Student: The target is a SIS domain-containing protein from Pseudomonadota, possibly just one domain of it: MAAIADEGDLLVAISGSGNSSNILRAVEYANANNIDTLGVVGYDGGKLIHQAKYSVLVPTFDMQLCEDVHLMFGHMVMKALSIL

The starting antibody Fv, numbered sequentially along each chain, is: VH: DVQLQESGPSLVKPSQTLSLTCSVTGDFTFLLVVSWIRKFPGNRLEYMGYVHPDGSKYYNPSLKSRISITRDTSKNQYYLDLNSVTTEDTATYYCANGGFDYWGQGTLVTVSA VL: DIVLTQSPATLSVTPGNSVSLSCRASQSIDTFVHWYQQKSHESPRLLIKAASTRMSGIPSRFSGSGSGTDFTLSINSVETEDFGMYFCQQYYDSNLTFGGGTKLEIK

The two are predicted to dock like this:
Amino acid sequence: MAAIADEGDLLVAISGSGNSSNILRAVEYANANNIDTLGVVGYDGGKLIHQAKYSVLVPTFDMQLCEDVHLMFGHMVMKALSIL
Amino acid sequence: DVQLQESGPSLVKPSQTLSLTCSVTGDFTFLLVVSWIRKFPGNRLEYMGYVHPDGSKYYNPSLKSRISITRDTSKNQYYLDLNSVTTEDTATYYCANGGFDYWGQGTLVTVSA
Amino acid sequence: DIVLTQSPATLSVTPGNSVSLSCRASQSIDTFVHWYQQKSHESPRLLIKAASTRMSGIPSRFSGSGSGTDFTLSINSVETEDFGMYFCQQYYDSNLTFGGGTKLEIK
């Protein structure tokens, strides 16, 4: 599964394998424009964990629930931003 | 922003375990993959491995039998243990995030009798 | 292991001139290469991600190009603060490797 979300000055890039070319290109664009990047990845994180600034590795067993987790993920990002 | 800092002994005897700490401060530290990299005399860099705060790890196969990378999330500290060191493990050791945007200042570890 | 071969090992240049540093991979690695600068007694400084993406705060005189097996870091009009070591690094597979480095020094 691959998806992108933009939360102000943070790009959230979702790629189960971490190797989706469209996702990696979007992260490259964000890096070029001084936009912070968070990769949400499964498995070994692929290339994305080394291209994005921040990463969340979702255990492989939980990747099958990724659709439901996207709502929980949005809450986690908001919580992370709010602790500043 | 994020700051990383390595700490630990600067001298270790052969056959002992080299133990280093990476202390992490700053924003969103729970979203960082922490990597260890070392630089040998002669400017050769070697990627050693990483740990994610959620427990996922990767170790360089050449070190796999000797290396352990662990974490203490309550202290925001990440640990490198390298067992059975020899003089060939003499290097400057760095910690960095997974994207390599942030690096510690490095700590020189000398392995000598 | 994916071997990255950097050439030349040492590059002497007069400030104001332009240079190109080479990184060649032992197999195709698409664009999954980072470039670093490291000055004496300092940590590596990330210059370029993904072969060509210049990071925030890096002077525009630095640029990266290439894909597949051949990669280039270019520095237009070298300045005195640019002297030091330059490394490429691949992240094509999980066994990340670095090139042997190019030393950029004053001619």

Tutor: Every structure and outcome here is a model prediction, not an experimental result.

Student: The first candidate is VH D27N, in CDR-H1, where the aspartate only grazes target Y54. Could it cost the binder some of its grip?

Tutor: No, the predicted grip stays about as before. Asparagine grazes Y54 too, so the charge seems to matter little. The starting design remains the current lead.

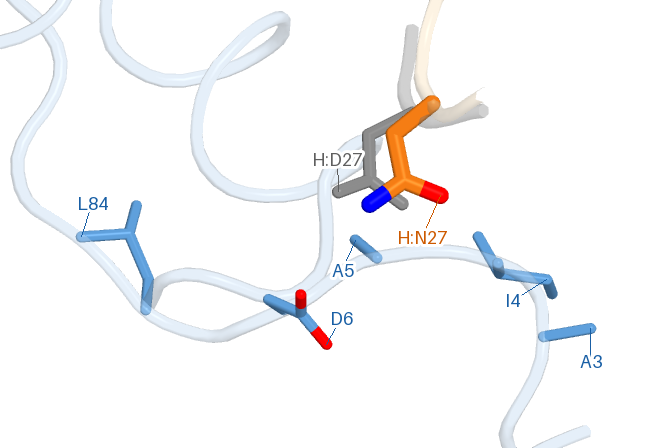
VH D27N near target A3, I4, A5, D6 and L84, with the old side chain gray, the new one orange and the target's residues blue. In every panel, a dashed line is a polar contact in that particular model; the discussion ignores those that don't recur across predictions.

Student: Next is VH F28W + VH L31F + VL L96F. VH F28 rests on target Y54, VH L31 touches L38 and Y54 and makes a backbone hydrogen bond with S55, and VL L96 meets H50. Is the effect on affinity positive, negative or null?

Tutor: Strongly negative, by prediction. Those contacts survive, while VH W28 adds target L10 and VH F31 adds V56, so the contacts don't explain the drop. Three larger side chains may crowd the fit, but none can be singled out.

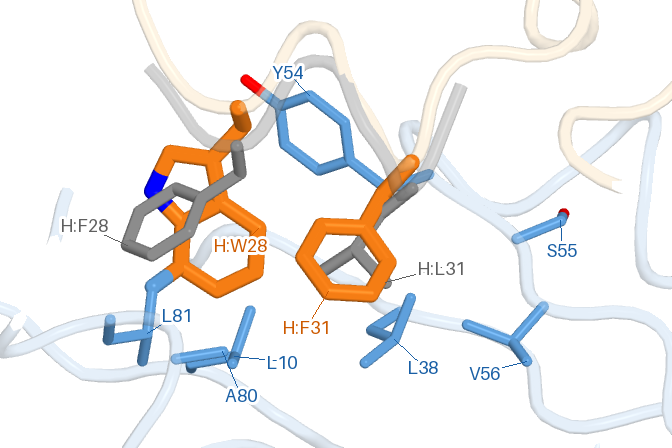
VH L31F and VH F28W among target L10, L38, Y54, S55 and V56.

Student: In VH F30M + VL F32L + VL H34R, VH F30 has no stable contact, VL F32 lies against target L24 and K47, and VL H34 hydrogen-bonds to the backbone of target H50. How would engagement change?

Tutor: Predicted engagement weakens sharply, and the binder cannot be placed reliably. Losing the ring at VL 32 or fitting a long, charged arginine at VL 34 might be responsible.

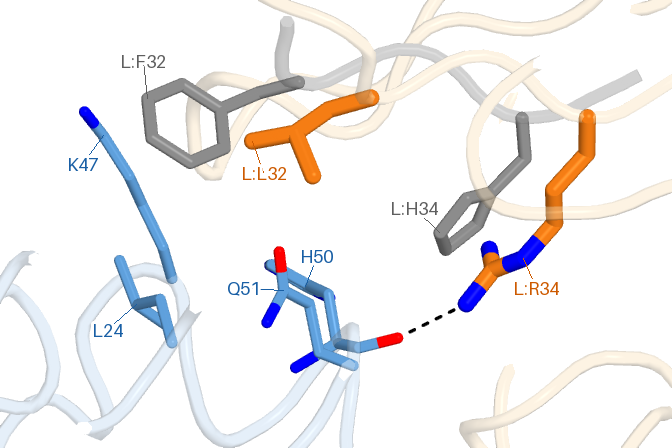
VL F32L and VL H34R beside target L24, K47, H50 and Q51.

Student: VH G98A changes a CDR-H3 glycine whose backbone hydrogen-bonds to target H50. Could that loosen the grip?

Tutor: No, the modelled grip tightens, and this becomes the current lead. Alanine keeps the bond and touches target I49, as VH V33 now does, although VH F28 leaves Y54. The methyl group probably fills a small hydrophobic gap, and may steady the loop.

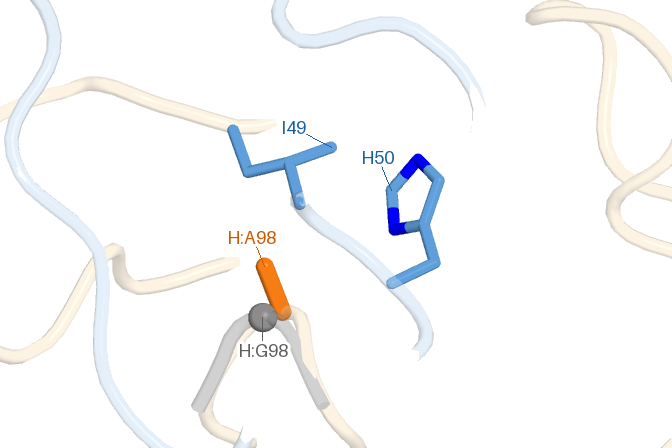
VH G98A next to target I49 and H50.

Student: Take VH L31I + VL Y91E + VL L96I. The leucines contact target L38, Y54 and S55, and target H50, respectively. VL Y91, in CDR-L3, lies against K47, H50 and Q51 and hydrogen-bonds to Q51. Is the effect positive, negative or null?

Tutor: The computed effect is strongly negative, with no dependable binding geometry. Exchanging a broad ring for a carboxylate is the most drastic change, though the isoleucines may contribute.

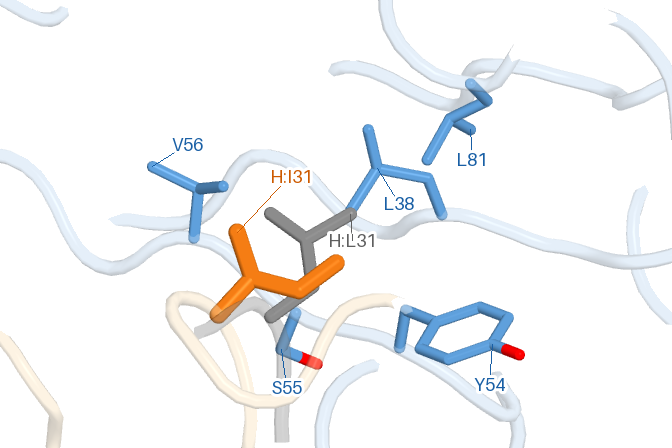
VH L31I, laid onto the earlier design's pose, near target L38, Y54, S55, V56 and L81.

Student: VL Y92 leans on target K47 and bonds to it through its own backbone. How would VL Y92D change engagement?

Tutor: It leaves predicted engagement about unchanged. The backbone bond persists and the aspartate forms a salt bridge with K47, which may simply offset the lost ring contact. The current lead stays.

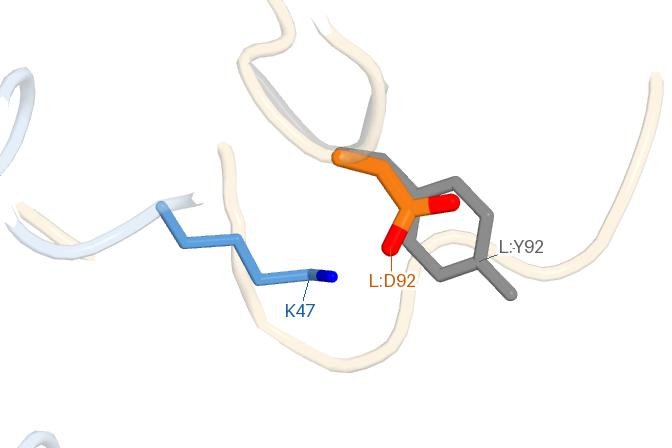
VL Y92D beside target K47.

Student: Could VL Y91D, replacing the tyrosine against target K47, H50 and Q51, cost some grip?

Tutor: Yes, the expected grip loosens greatly, and no credible pose emerges. This mutation stands alone, so the position clearly matters. Aspartate presumably cannot cover the surface that tyrosine does, even with a lysine nearby to pair with.

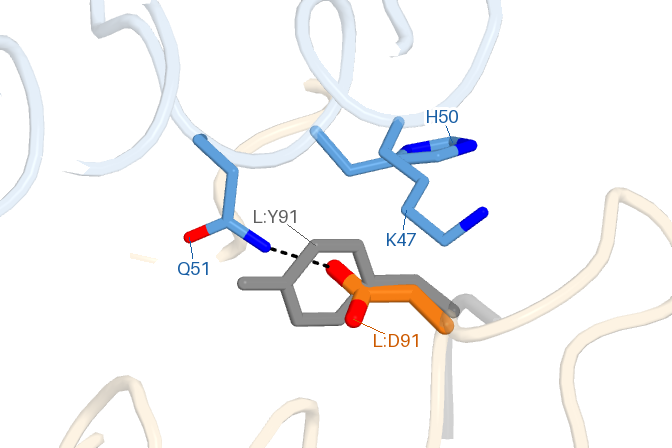
VL Y91D facing target K47, H50 and Q51.

Student: Consider VH D54E + VH D101N + VL Y92D. VH D54 brushes target L57, while VH D101 touches K53 and VL Y92 touches K47. Is the effect positive, negative or null?

Tutor: Essentially null in the prediction, so nothing carries forward. VH E54 brushes target V56 and L57, VH N101 still meets K53, and the K47 salt bridge reappears. The K53 contact apparently needs no negative charge at VH 101.

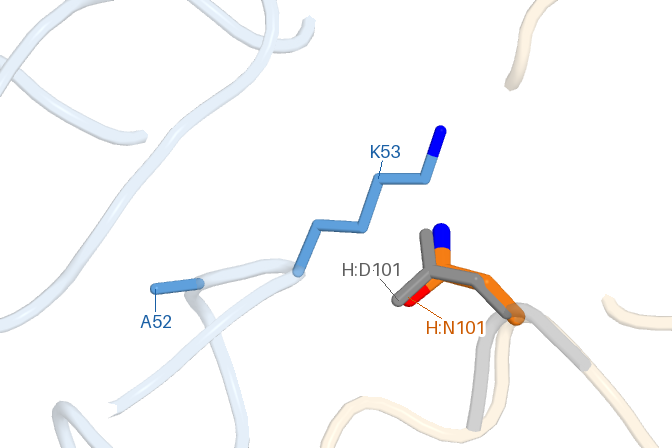
VH D101N alongside target A52 and K53.

Student: In the current lead, VH F28 touches target L84, VH V33 touches I49, and VH H52, in CDR-H2, touches L57. How would VH F28L + VH V33T + VH H52F change engagement?

Tutor: It strengthens predicted engagement, and all three mutations join the current lead. VH L28 settles on target Y54, VH T33 hydrogen-bonds to S55, including its backbone, and VH F52 spreads across V41, D44, I49, V56 and L57. Nearby residues gain contacts with Y54 and V56, while VH A98 loses I49 and VL S56 loses a hydrogen bond to N34.

Threonine is valine's size but offers the target's strand a hydroxyl, and phenylalanine suits a mostly hydrophobic patch. Both are plausible contributors, though this candidate cannot divide the credit.

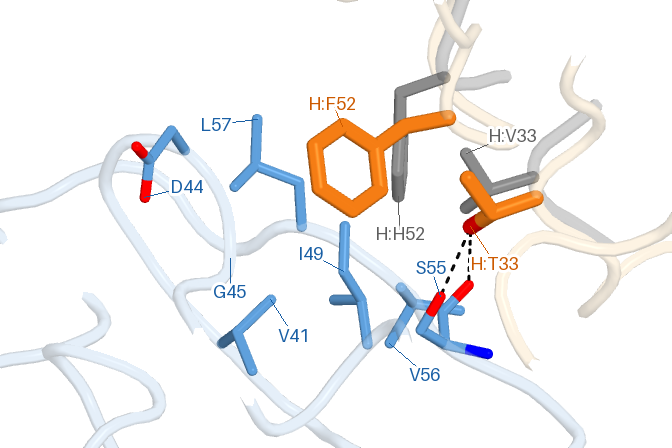
VH H52F and VH V33T among target V41, D44, G45, I49, S55, V56 and L57.

Student: VH D54 now sits against target L57. Could VH D54L cost some grip?

Tutor: No, the computed grip stays much the same, and the mutation is set aside. Leucine meets target V56 and VH P53 reaches S55, but VH F52 loses V41 and D44, and VH G99 loses a backbone bond with I49. Gains and losses may cancel.

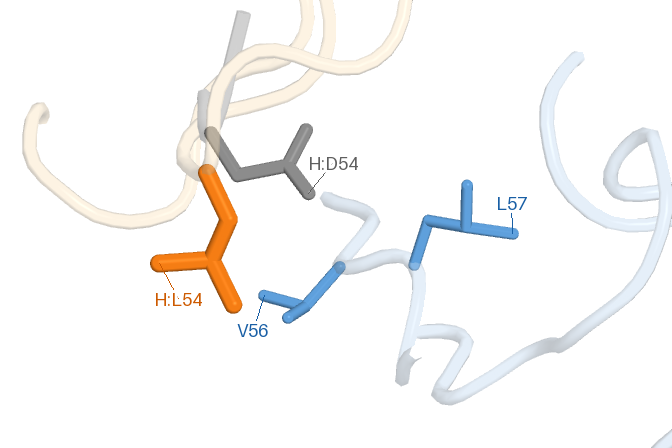
VH D54L near target V56 and L57.

Student: Now VH L28F + VH T29V + VH D54N. VH L28 touches target Y54, VH T29 has no lasting contact, and VH D54 touches L57. Is the effect positive, negative or null?

Tutor: The predicted effect is about null, leaving the current lead in place. The new residues behave like the old, and VL S56 regains its bond to target N34. Since phenylalanine returns without evident cost, VH F28L probably contributed little to the earlier gain.

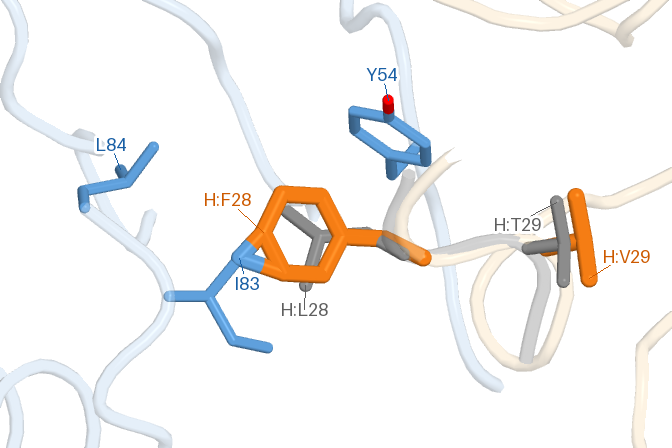
VH L28F and VH T29V near target Y54, I83 and L84.

Student: VL T53, in CDR-L2, hydrogen-bonds to target E28 and touches N31 and A32 on a helix. How would VL T53I change engagement?

Tutor: Modelled engagement is roughly unchanged, so threonine stays. Isoleucine gives up the bond but lies against all three residues, and VL A50 gains contact with E28. The added packing seems to compensate.

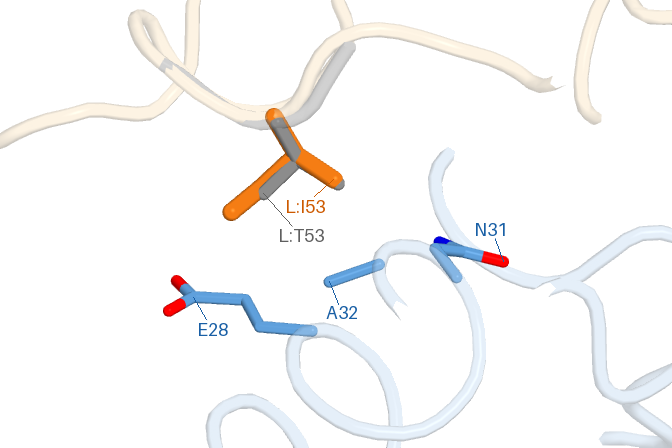
VL T53I against target E28, N31 and A32.

Student: In VL S52F + VL Y91N + VL L96Y, VL S52 skims target E28, VL Y91 covers K47, H50 and Q51, and VL L96 touches H50. Could this cost some grip?

Tutor: Yes, the predicted grip loosens drastically, and the binder's placement becomes uncertain. Asparagine, like aspartate, lacks the ring at VL 91, which may be explanation enough, although the two new aromatics could also interfere.

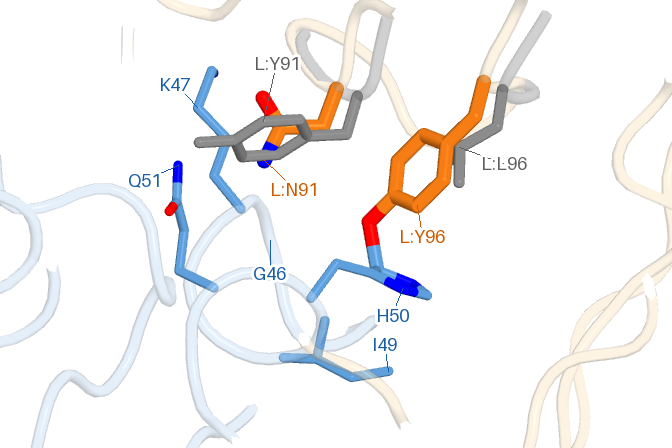
VL Y91N and VL L96Y around target G46, K47, I49, H50 and Q51.

Student: What about VH L28E + VH N97V + VL Y91H? VH L28 meets target Y54, VH N97 hydrogen-bonds to the backbone of K53, and VL Y91 covers K47, H50 and Q51. Is the effect positive, negative or null?

Tutor: Strongly negative, as computed, with no trustworthy pose. Histidine is smaller and more polar than tyrosine and may be a poor substitute. But valine cannot make asparagine's side-chain hydrogen bonds, and glutamate puts charge into a hydrophobic contact, so the cause is unresolved.

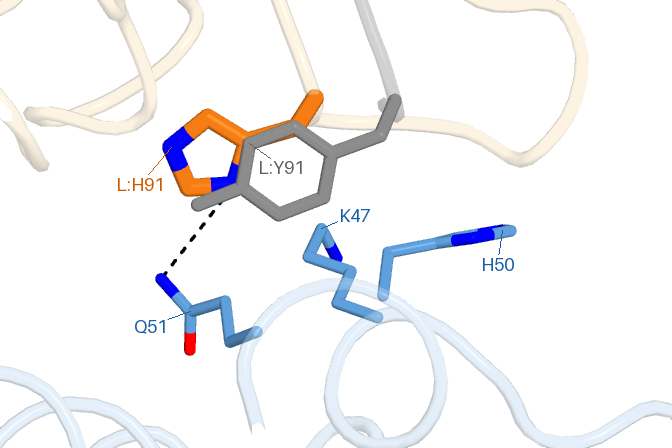
VL Y91H beside target K47, H50 and Q51.

Student: Then there is VH Y50K + VH G99F + VL L96D. VH Y50 bonds to the backbone of target D44 and touches I49 and H50, VH G99 makes a backbone bond with I49, and VL L96 touches H50. How would engagement change?

Tutor: Expected engagement weakens severely, and the complex cannot be modelled with confidence. Two charges and a bulky ring all land around target I49 and H50, where space is probably tight. Any of them could be responsible.

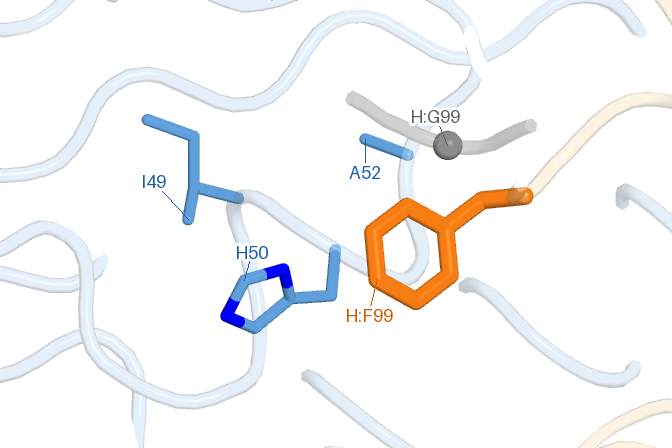
VH G99F near target I49, H50 and A52.

Student: VH L32 rests on target Y54. Could VH L32F cost some grip?

Tutor: No, the predicted grip stays about level, and the current lead is kept. The ring meets Y54 and VH P53 reaches S55, but VH D27 loses its backbone bond to Y54 and VH L31 loses V56. The extra bulk seems to shift contacts without improving the fit.

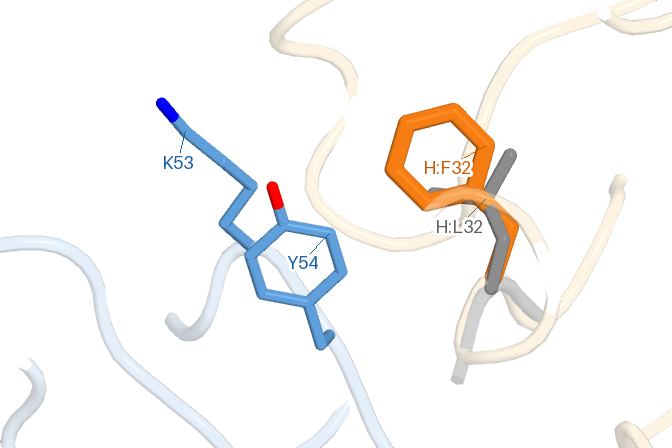
VH L32F beside target K53 and Y54.

Student: VH F52 spans target V41, D44, I49, V56 and L57. Is the effect of VH F52L positive, negative or null?

Tutor: Negative, by prediction, so phenylalanine stays. Leucine keeps only L57. VH T33 loses its bond to the S55 backbone, and other contacts with target Y54 and V56 go too, despite new ones with I49 and L84. Hydrophobicity alone seems insufficient: this patch appears to favor a broad, nonpolar ring.

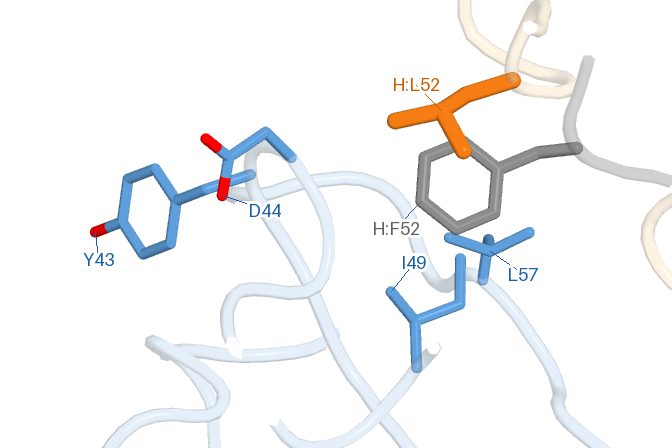
VH F52L, with the old binder laid onto the new pose, near target Y43, D44, I49 and L57.

Student: Which design comes out best overall?

Tutor: The one carrying VH F28L + VH V33T + VH H52F + VH G98A, with VL unchanged. Its modelled interface is confident, and it is predicted to bind far better than the start: VH: DVQLQESGPSLVKPSQTLSLTCSVTGDLTFLLTVSWIRKFPGNRLEYMGYVFPDGSKYYNPSLKSRISITRDTSKNQYYLDLNSVTTEDTATYYCANAGFDYWGQGTLVTVSA VL: DIVLTQSPATLSVTPGNSVSLSCRASQSIDTFVHWYQQKSHESPRLLIKAASTRMSGIPSRFSGSGSGTDFTLSINSVETEDFGMYFCQQYYDSNLTFGGGTKLEIK

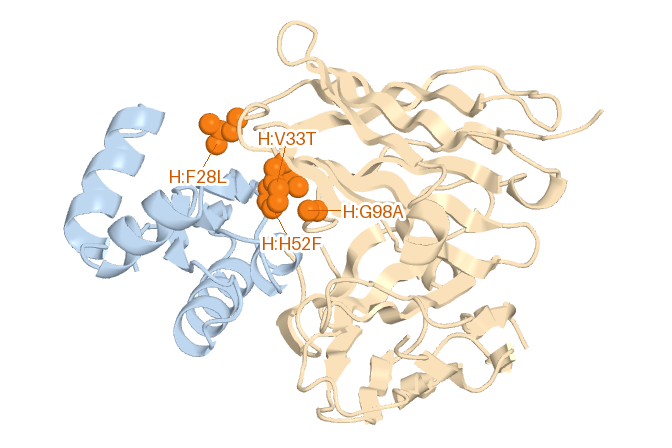
The whole final complex, with the target pale blue, the binder pale orange and the side chains that differ from the start as orange spheres.

Student: What does this target want from a binder?

Tutor: The predictions favor a close fit around target K47 to Q51 and along the Y54 to L57 strand. The best-supported choices are tyrosine at VL 91 against K47, H50 and Q51, phenylalanine at VH 52 over the hydrophobic patch, and a small alanine at VH 98 beside H50. A hydroxyl at VH 33 appears to suit S55, with hydrophobic residues at VH 28, 31 and 32 around Y54.

They also favor keeping VH Y50, N97 and G99 and VL F32, H34 and L96, though these change only in combinations. VH 27, 54 and 101 and VL 53 and 92 tolerate the substitutions tried, without clear gain. The predictions argue against small polar or acidic residues at VL 91, against piling charge or bulk around target I49 and H50, and against assuming that an extra contact or salt bridge makes a better design.